# Reading an antibody interface through its variants

The target is a competence protein from Bacillus: MLVNAKEAVLEELFDQYIDQLHMSCTCSRCREDVLALALNAVKPQYVTDQSKLAYIKAELVDKQKNTSMLVTLAEAARKVNENPLCASNRRGRE

The starting antibody Fv, numbered sequentially along each chain, is: VH: QVQLQESGPGLVKPSETLSLTCTVSGFYILAYSHHWVRQAPGKGLEWLGVINALGKTTYNTPFTSRLTISVDTSKNQFSLKLSSVTAADTAVYYCARRRQSPLEHWGQGTLVTVSS VL: EIVLTQSPDFQSVTPKEKVTITCRASQSVLEILHWYQQKPDQSPKLLIKHASTLQSGIPSRFSGSGSGTDFTLTINSLEAEDAATYYCQQALRLPLTFGQGTKLEIK

Folding the sequences together gives this model.
């Protein structure tokens, strides 16, 4: 099984801090757009076994690396806020 | 295929420890948060706690002194231990994993009866 | 803790009718509210995520709406297989909390 170790961590941090990201729209599309921008802004770490996933996650408990990913999420949220692409907001922003 | 399956004793004596295991397949257990939810007979759903993808546990307030959730990656299992049980702990116990907010995949549930 | 209150607790419904179930949160949960269906002796099944997004494989007669504190699950043209208990659930904050449930029966 191929997995990006950063996906689970970034998704968990996003869920934990979503209220503090000041999103103007929190629908499924806007949430996916934020996660996509954030995942594309971090270096991926693909693994094919659970022992390597465990090692990478142990490194990510370092608060400095958590802070960097939280900043990345906040920047992604700001970009989505400036130009939301969900159906309810798309017509008003073109 | 994603699967979750609860297992453990169906009968536990009062004051003892209820111990359940959730065996998972089709995904890396460390890549998700893992939740326990219970349902007393004829009652609603009650969230018990989680071990998240970073290994942090959070327990619902009534259970903080009695509940332990843990993961065993070598066995693809996560577990629940609830100590000092009473008849009020009789319920169907569900394990679930969380994907992007909802509890999207649930086990079938296992009934635990607390009785002398 | 965020308390979710559903209405009604119970409803007996004729097939083909429209059913509306409400969920009210004690404080805003944004759009981070999910709906589950539980048939007798089964585990809960996700119906609707993020207030209004239909889960894959769920019939289009189910829909959801709302944000903030007031949410609605709608079943357009009820079918006999929809007899179940329905729960709303917020996932904005831990502890995760569920509504008390709404039981639907067929007349």
């Amino acid at each position: 099984m191929l997995v990006n170790a950063k996906e689970a961590v970034l998704e968990e941090l996003f869920d934990q801090y979503i209220d503090q990201l000041h999103m103007s729209c929190t629908c499924s599309r806007c949430r996916e757009d934020v996660l996509a921008l954030a995942l594309n802004a971090v270096k991926p770490q693909y693994v094919t076994d659970q022992s390597k996933l465990a090692y990478i996650k142990a490194e990510l408990v370092d608060k400095q690396k958590n802070t960097s990913m939280l900043v990345t999420l906040a920047e992604a949220a700001r970009k989505v806020n400036e130009n939301p692409l969900c159906a309810s907001n798309r017509r008003g922003r073109e | 295929q994603v699967q979750l399956q609860e297992s453990g004793p169906g009968l536990v004596k009062p004051s003892e420890t209820l111990s359940l295991t959730c065996t998972v397949s089709g995904f890396y257990i460390l890549a998700y948060s893992h939740h326990w939810v219970r349902q007393a007979p004829g009652k609603g759903l009650e969230w018990l706690g989680v071990i998240n993808a970073l290994g942090k546990t959070t327990y619902n307030t009534p259970f903080t002194s009695r509940l332990t959730i843990s993961v065993d990656t070598s066995k693809n299992q996560f577990s629940l231990k609830l100590s000092s049980v009473t008849a009020a702990d009789t319920a169907v116990y569900y394990c679930a994993r969380r994907r992007q907010s909802p509890l999207e995949h649930w086990g079938q549930g296992t009934l635990v009866t607390v009785s002398s | 803790e965020i308390v979710l209150t559903q209405s009604p607790d119970f409803q007996s419904v004729t097939p083909k009718e429209k059913v509306t179930i409400t969920c009210r949160a004690s404080q805003s949960v944004l759009e981070i509210l999910h709906w589950y269906q539980q048939k007798p002796d089964q585990s809960p099944k996700l119906l609707i995520k993020h207030a209004s997004t239909l889960q894959s494989g769920i019939p289009s007669r189910f829909s959801g709406s709302g944000s903030g504190t007031d949410f609605t699950l709608t079943i357009n043209s009820l079918e006999a297989e929809d007899a179940a208990t329905y729960y709303c659930q917020q996932a904005l904050r831990l502890p995760l909390t569920f509504g008390q449930g709404t039981k639907l029966e067929i007349k």

All structures and binding changes here are computed predictions, and none has been checked by measurement.

## 1. Heavy I29Q and light E31K

Would the heavy I29Q, light E31K variant bind less well than the starting design, our initial template? Yes, it is predicted to bind far less well.

In the template, the heavy I29 backbone hydrogen-bonds to target Q50, while light E31 bonds to target T26 and the C27 backbone. Lysine's side chain cannot accept hydrogen bonds as glutamate's does, which may matter, but the variant has no reliable modelled position to inspect.

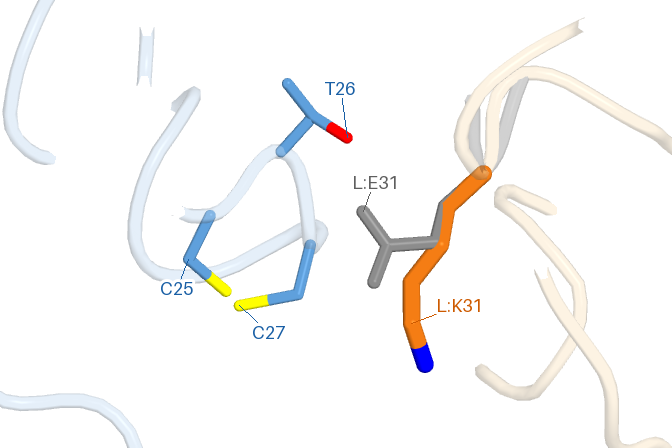
Light E31K, overlaid on the template's pose near target C25, T26 and C27, with the old side chain gray, the new one orange and the target blue. In every panel, a dashed line is a polar contact in that particular model; the text counts only contacts that most of the models share.

## 2. Heavy A31D and light L92D

After heavy A31D and light L92D, does the antibody bind more or less avidly? Much less avidly, the prediction suggests.

Heavy A31 grazes target A8, L53 and K57, and light L92 grazes target D15 and I18. The new contacts are uncertain, but placing charges beside these partly nonpolar surfaces could be costly.

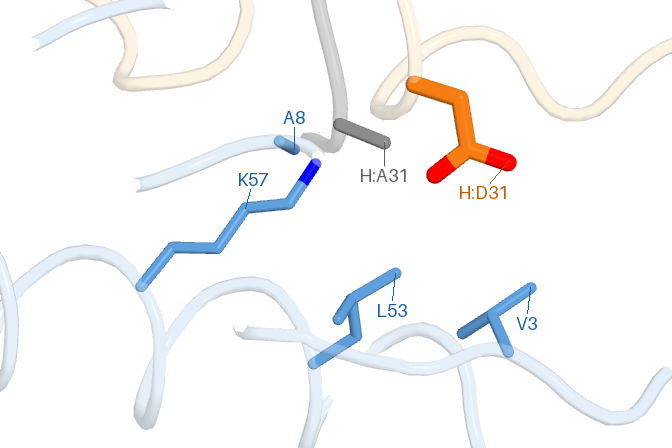
Heavy A31D beside target V3, A8, L53 and K57.

## 3. Heavy S101D and light T53N

What happens to binding in the heavy S101D, light T53N variant? It is predicted to fall sharply.

Heavy S101 lies near target D15 and R31, while light T53 rests against target S28 and hydrogen-bonds to it. Aspartate might repel target D15, and asparagine might fit S28 poorly, though no dependable structure confirms either idea.

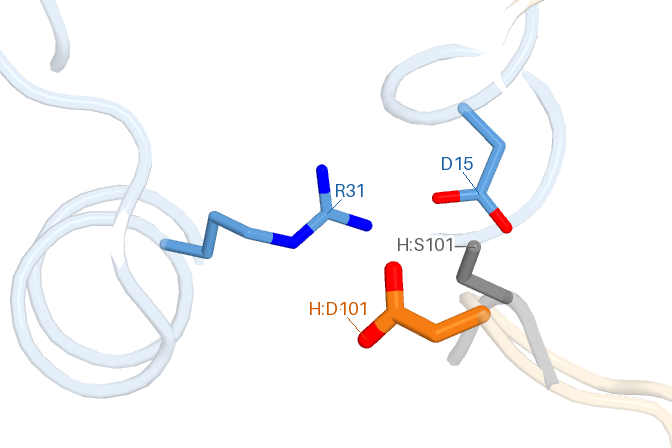
Heavy S101D, overlaid on the template's pose near target D15 and R31.

## 4. Heavy L54Y and Q100E

Would the variant with heavy L54Y and Q100E bind less well than the template? Yes, its computed binding is far weaker.

Heavy L54 makes a hydrophobic contact with target V9. Heavy Q100 skims a patch that includes acidic target E11, D15 and E32, where glutamate could be repelled. The variant's placement is unresolved, and tyrosine's share of the loss is unknown.

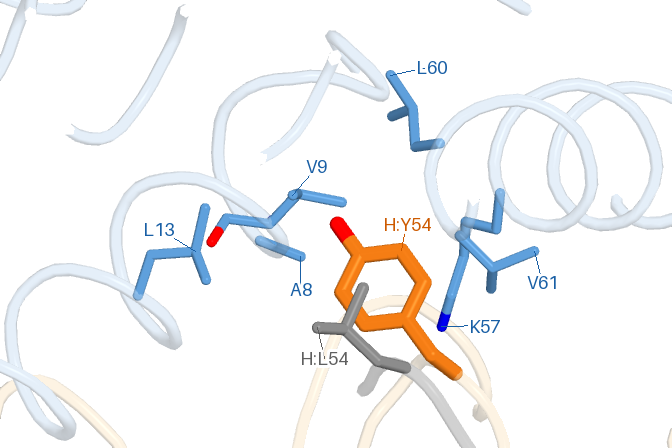
Heavy L54Y, overlaid on the template's pose among target A8, V9, L13, K57, L60 and V61.

## 5. Heavy L54V and S101A

After heavy L54V and S101A, is the target bound more or less avidly? Far less avidly, according to the model.

The shorter valine may fail to reach target V9, and alanine removes a hydroxyl near target D15 and R31. Without a trustworthy complex, both remain possible causes.

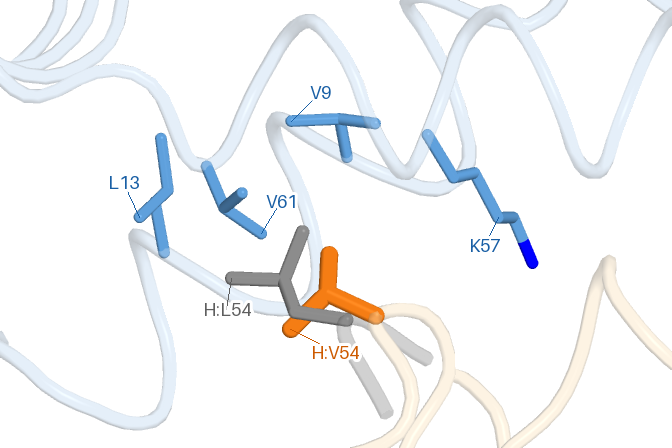
Heavy L54V beside target V9, L13, K57 and V61.

## 6. Light T53I and R93Y

What happens to binding with light T53I and R93Y? It is expected to go down, though less steeply than in the preceding variants.

Isoleucine lacks threonine's hydroxyl for bonding to target S28, and tyrosine cannot replace the salt bridge from light R93 to target D19. Either loss could contribute, but the new arrangement is uncertain. The starting design remains the template.

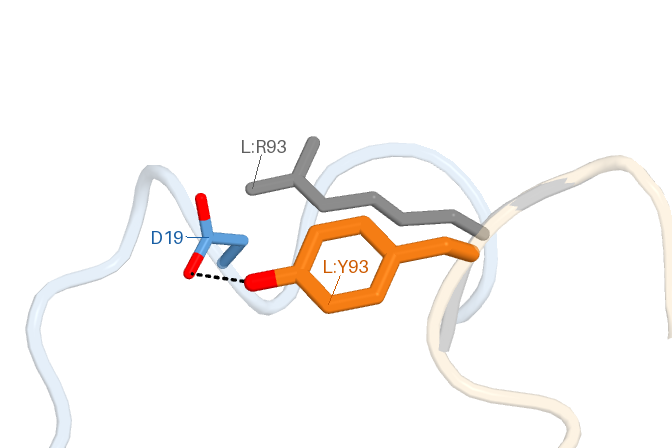
Light R93Y beside target D19.

## 7. Heavy L30G and A53I

Would the variant with heavy L30G and A53I bind less well than the template? No, it is predicted to bind far better.

Heavy A53 offers only a backbone hydrogen bond to target K57. Isoleucine keeps it and adds packing against target A8, E12 and K57, whose charged residues also have carbon stems to lean on. Heavy G30 retains its own backbone bond to target K57 but gives up leucine's bond to Q50 and its packing against Q50, L53 and A54. Elsewhere, light L92 gains contact with target D19.

The added packing plausibly outweighs the losses, although glycine's flexibility may help too. Both substitutions enter the template.

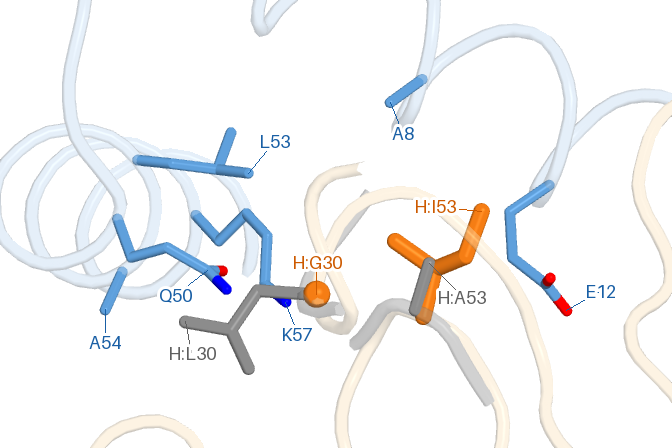
Heavy L30G and A53I among target A8, E12, Q50, L53, A54 and K57.

## 8. Heavy R99Y and light I32F

After heavy R99Y and light I32F, does the antibody bind more or less avidly? Much less avidly than the new template, the calculation suggests.

In that template, heavy R99 forms salt bridges with target E7 and E11, and light I32 nestles against target I18 and T26. Tyrosine removes the charge and phenylalanine may crowd its neighbours, but the model cannot place this variant with confidence.

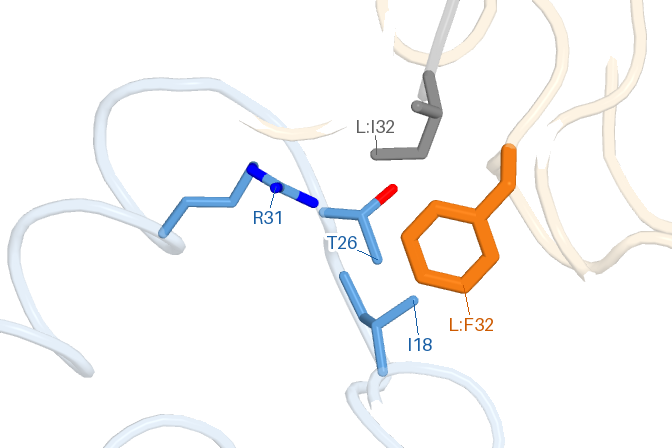
Light I32F beside target I18, T26 and R31.

## 9. Light E31V and H50S

What happens to binding in the variant with light E31V and H50S? The prediction is a large drop.

Light E31 makes several hydrogen bonds with target T26. Light H50 lies against target C27, S28 and R31 and bonds to S28. No convincing complex emerges, perhaps because valine's side chain cannot hydrogen-bond and serine covers much less surface than a ring.

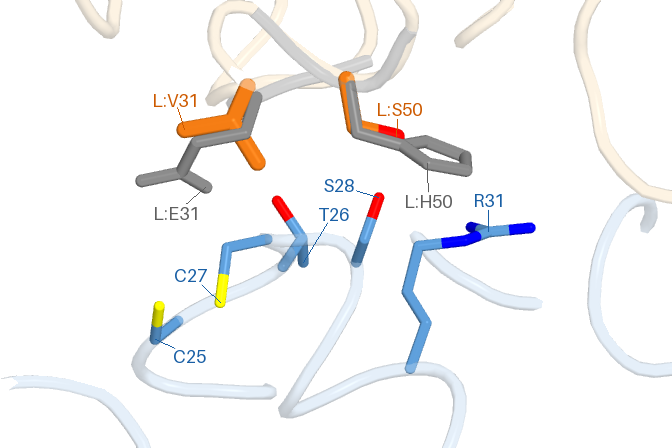
Light E31V and H50S, overlaid on the template's pose near target C25, T26, C27, S28 and R31.

## 10. Heavy S33Y and light H50Q

Would the heavy S33Y, light H50Q variant bind less well than the template? Yes, modelled binding is far weaker.

Heavy S33 only brushes target E12, yet that need not mean there is room for tyrosine. Glutamine keeps light position 50 polar but may not reproduce histidine's flat fit against target C27, S28 and R31. The variant's own contacts remain unclear.

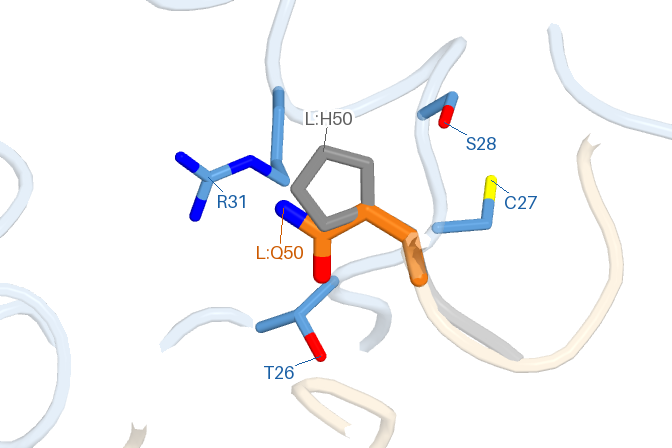
Light H50Q, overlaid on the template's pose near target T26, C27, S28 and R31.

## 11. Heavy Y28L and L54F

After heavy Y28L and L54F, does the antibody bind more or less avidly? Far more avidly, the prediction suggests.

Heavy L54 makes only glancing contacts in the template, whereas phenylalanine settles against target V9, E12, K57 and V61. Heavy L28 loses tyrosine's hydrogen bonds to the target backbone at M1, T48 and D49, but still covers those residues along with V3, Q50 and L53.

Elsewhere, heavy T73 meets target Q50 and heavy R98 gains a salt bridge to target D15. Heavy N52 loses its hydrogen bond to target E12, and heavy R99 loses both salt bridges. Better nonpolar packing may drive the gain, but neither substitution is tested alone. Both join the template.

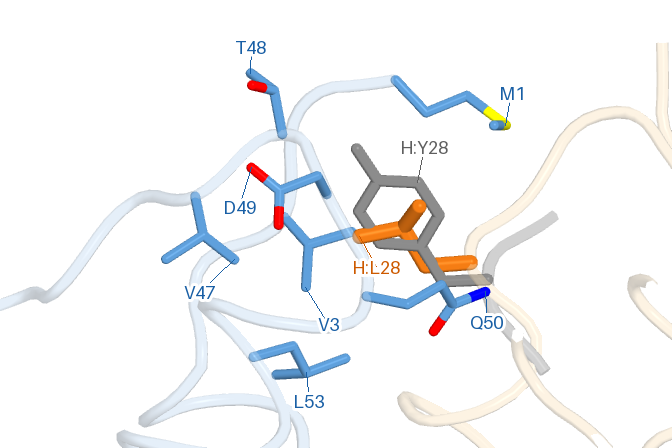
Heavy Y28L among target M1, V3, V47, T48, D49, Q50 and L53.

## 12. Heavy N52H and Q100I

What happens to binding with heavy N52H and Q100I? It is predicted to fall a long way.

Heavy H52 trades asparagine's packing against target E12 for hydrogen bonds to E12 and Q16. Heavy I100, replacing a loosely engaged glutamine, presses against target E11, F14 and L35 and bonds to D15 through its backbone.

Heavy F54 and R99 also gain contacts, but heavy F54 loses target E12, and light E31 and I32 each lose an interaction with target T26. The local gains may come at the expense of the wider fit, though the contacts do not clearly explain so large a drop.

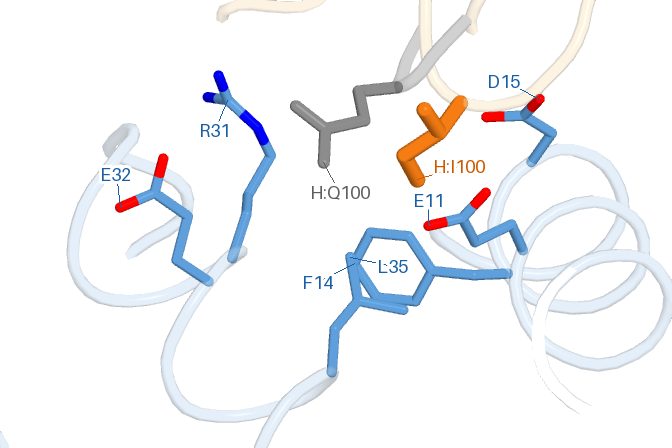
Heavy Q100I among target E11, F14, D15, R31, E32 and L35.

## 13. Heavy G26S and light K49N

Would the heavy G26S, light K49N variant bind less well than the template? No, it is expected to bind about as well.

Before and after, heavy position 26 hardly reaches target M1 and light position 49 hardly reaches target S28. Their peripheral location probably explains the tolerance. Light E31 picks up a contact with target C27 without evident benefit, and the template stays unchanged.

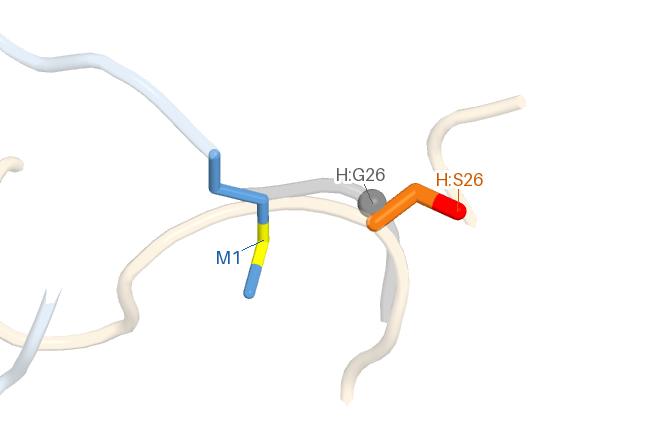
Heavy G26S beside target M1.

## 14. Heavy G30N and S101D

After heavy G30N and S101D, is the target bound more or less avidly? Much less avidly, by prediction.

In the current template, the heavy G30 backbone bonds to both target Q50 and K57, and heavy S101 sits near target D15 and R31. Neither replacement holds a consistent contact. Heavy L28 also loses target T48 and D49, and heavy I53 loses target A8, suggesting that the antibody shifts.

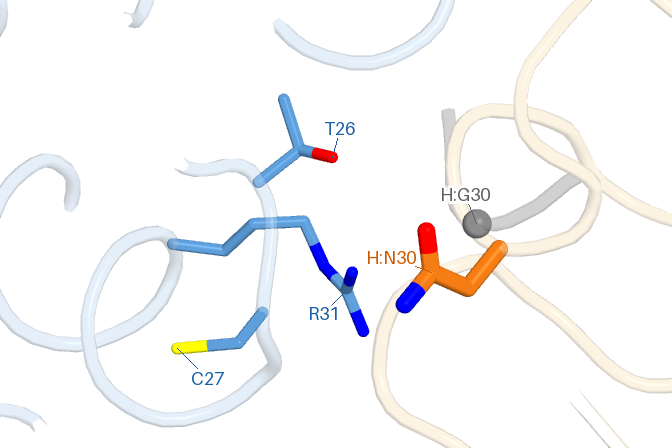
Heavy G30N, with the template overlaid on the variant's pose, and target T26, C27 and R31.

## 15. Heavy G26F and I29Y

What happens to binding in the variant with heavy G26F and I29Y? Computed binding drops sharply.

Heavy G26 and I29 make only faint contact with target M1 and Q50, respectively. Two bulky rings could distort the loop carrying heavy L28 and G30, although there is no reliable structure to show it.

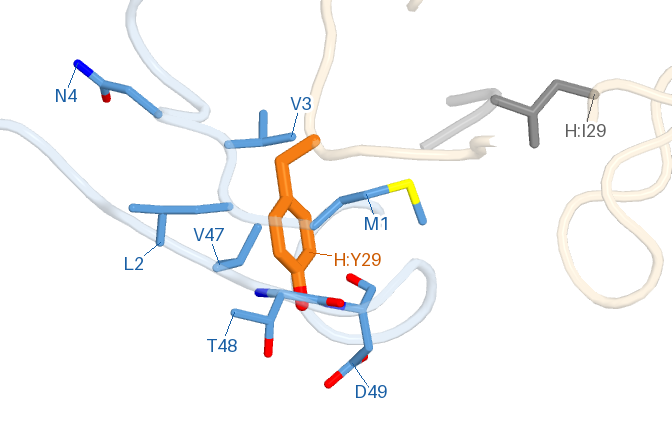
Heavy I29Y, overlaid on the template's pose near target M1 to N4 and V47 to D49.

## What this target wants from a binder

The design with the best predicted binding is variant 11, carrying heavy Y28L, L30G, A53I and L54F: VH: QVQLQESGPGLVKPSETLSLTCTVSGFLIGAYSHHWVRQAPGKGLEWLGVINIFGKTTYNTPFTSRLTISVDTSKNQFSLKLSSVTAADTAVYYCARRRQSPLEHWGQGTLVTVSS VL: EIVLTQSPDFQSVTPKEKVTITCRASQSVLEILHWYQQKPDQSPKLLIKHASTLQSGIPSRFSGSGSGTDFTLTINSLEAEDAATYYCQQALRLPLTFGQGTKLEIK

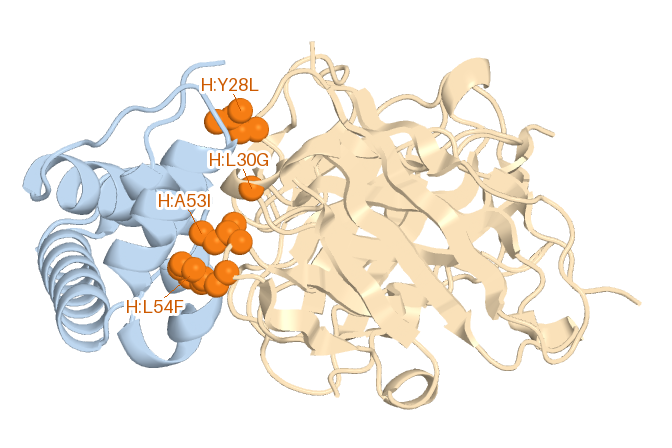
The final complex, with the target pale blue, the antibody pale orange and side chains that differ from the start as orange spheres.

On the heavy chain, the predictions favor well-fitted nonpolar side chains: leucine at 28 against target M1, V3 and the stretch around Q50, and isoleucine at 53 with phenylalanine at 54 across target A8, V9, E12, K57 and V61. Heavy G30 supplies backbone hydrogen bonds to target Q50 and K57, while positively charged heavy R98 pairs with target D15.

On the light chain, they favor keeping the starting residues. Light E31 hydrogen-bonds to target T26, light I32 fits against target I18 and T26, light H50 and T53 cover target S28, and light R93 pairs with target D19.

They disfavor new acidic residues near target E11 and D15, replacing those light-chain contacts, and assuming that a faint contact leaves room for a large ring. Because every variant changes two positions, these preferences are firmer for the pairs than for any single substitution.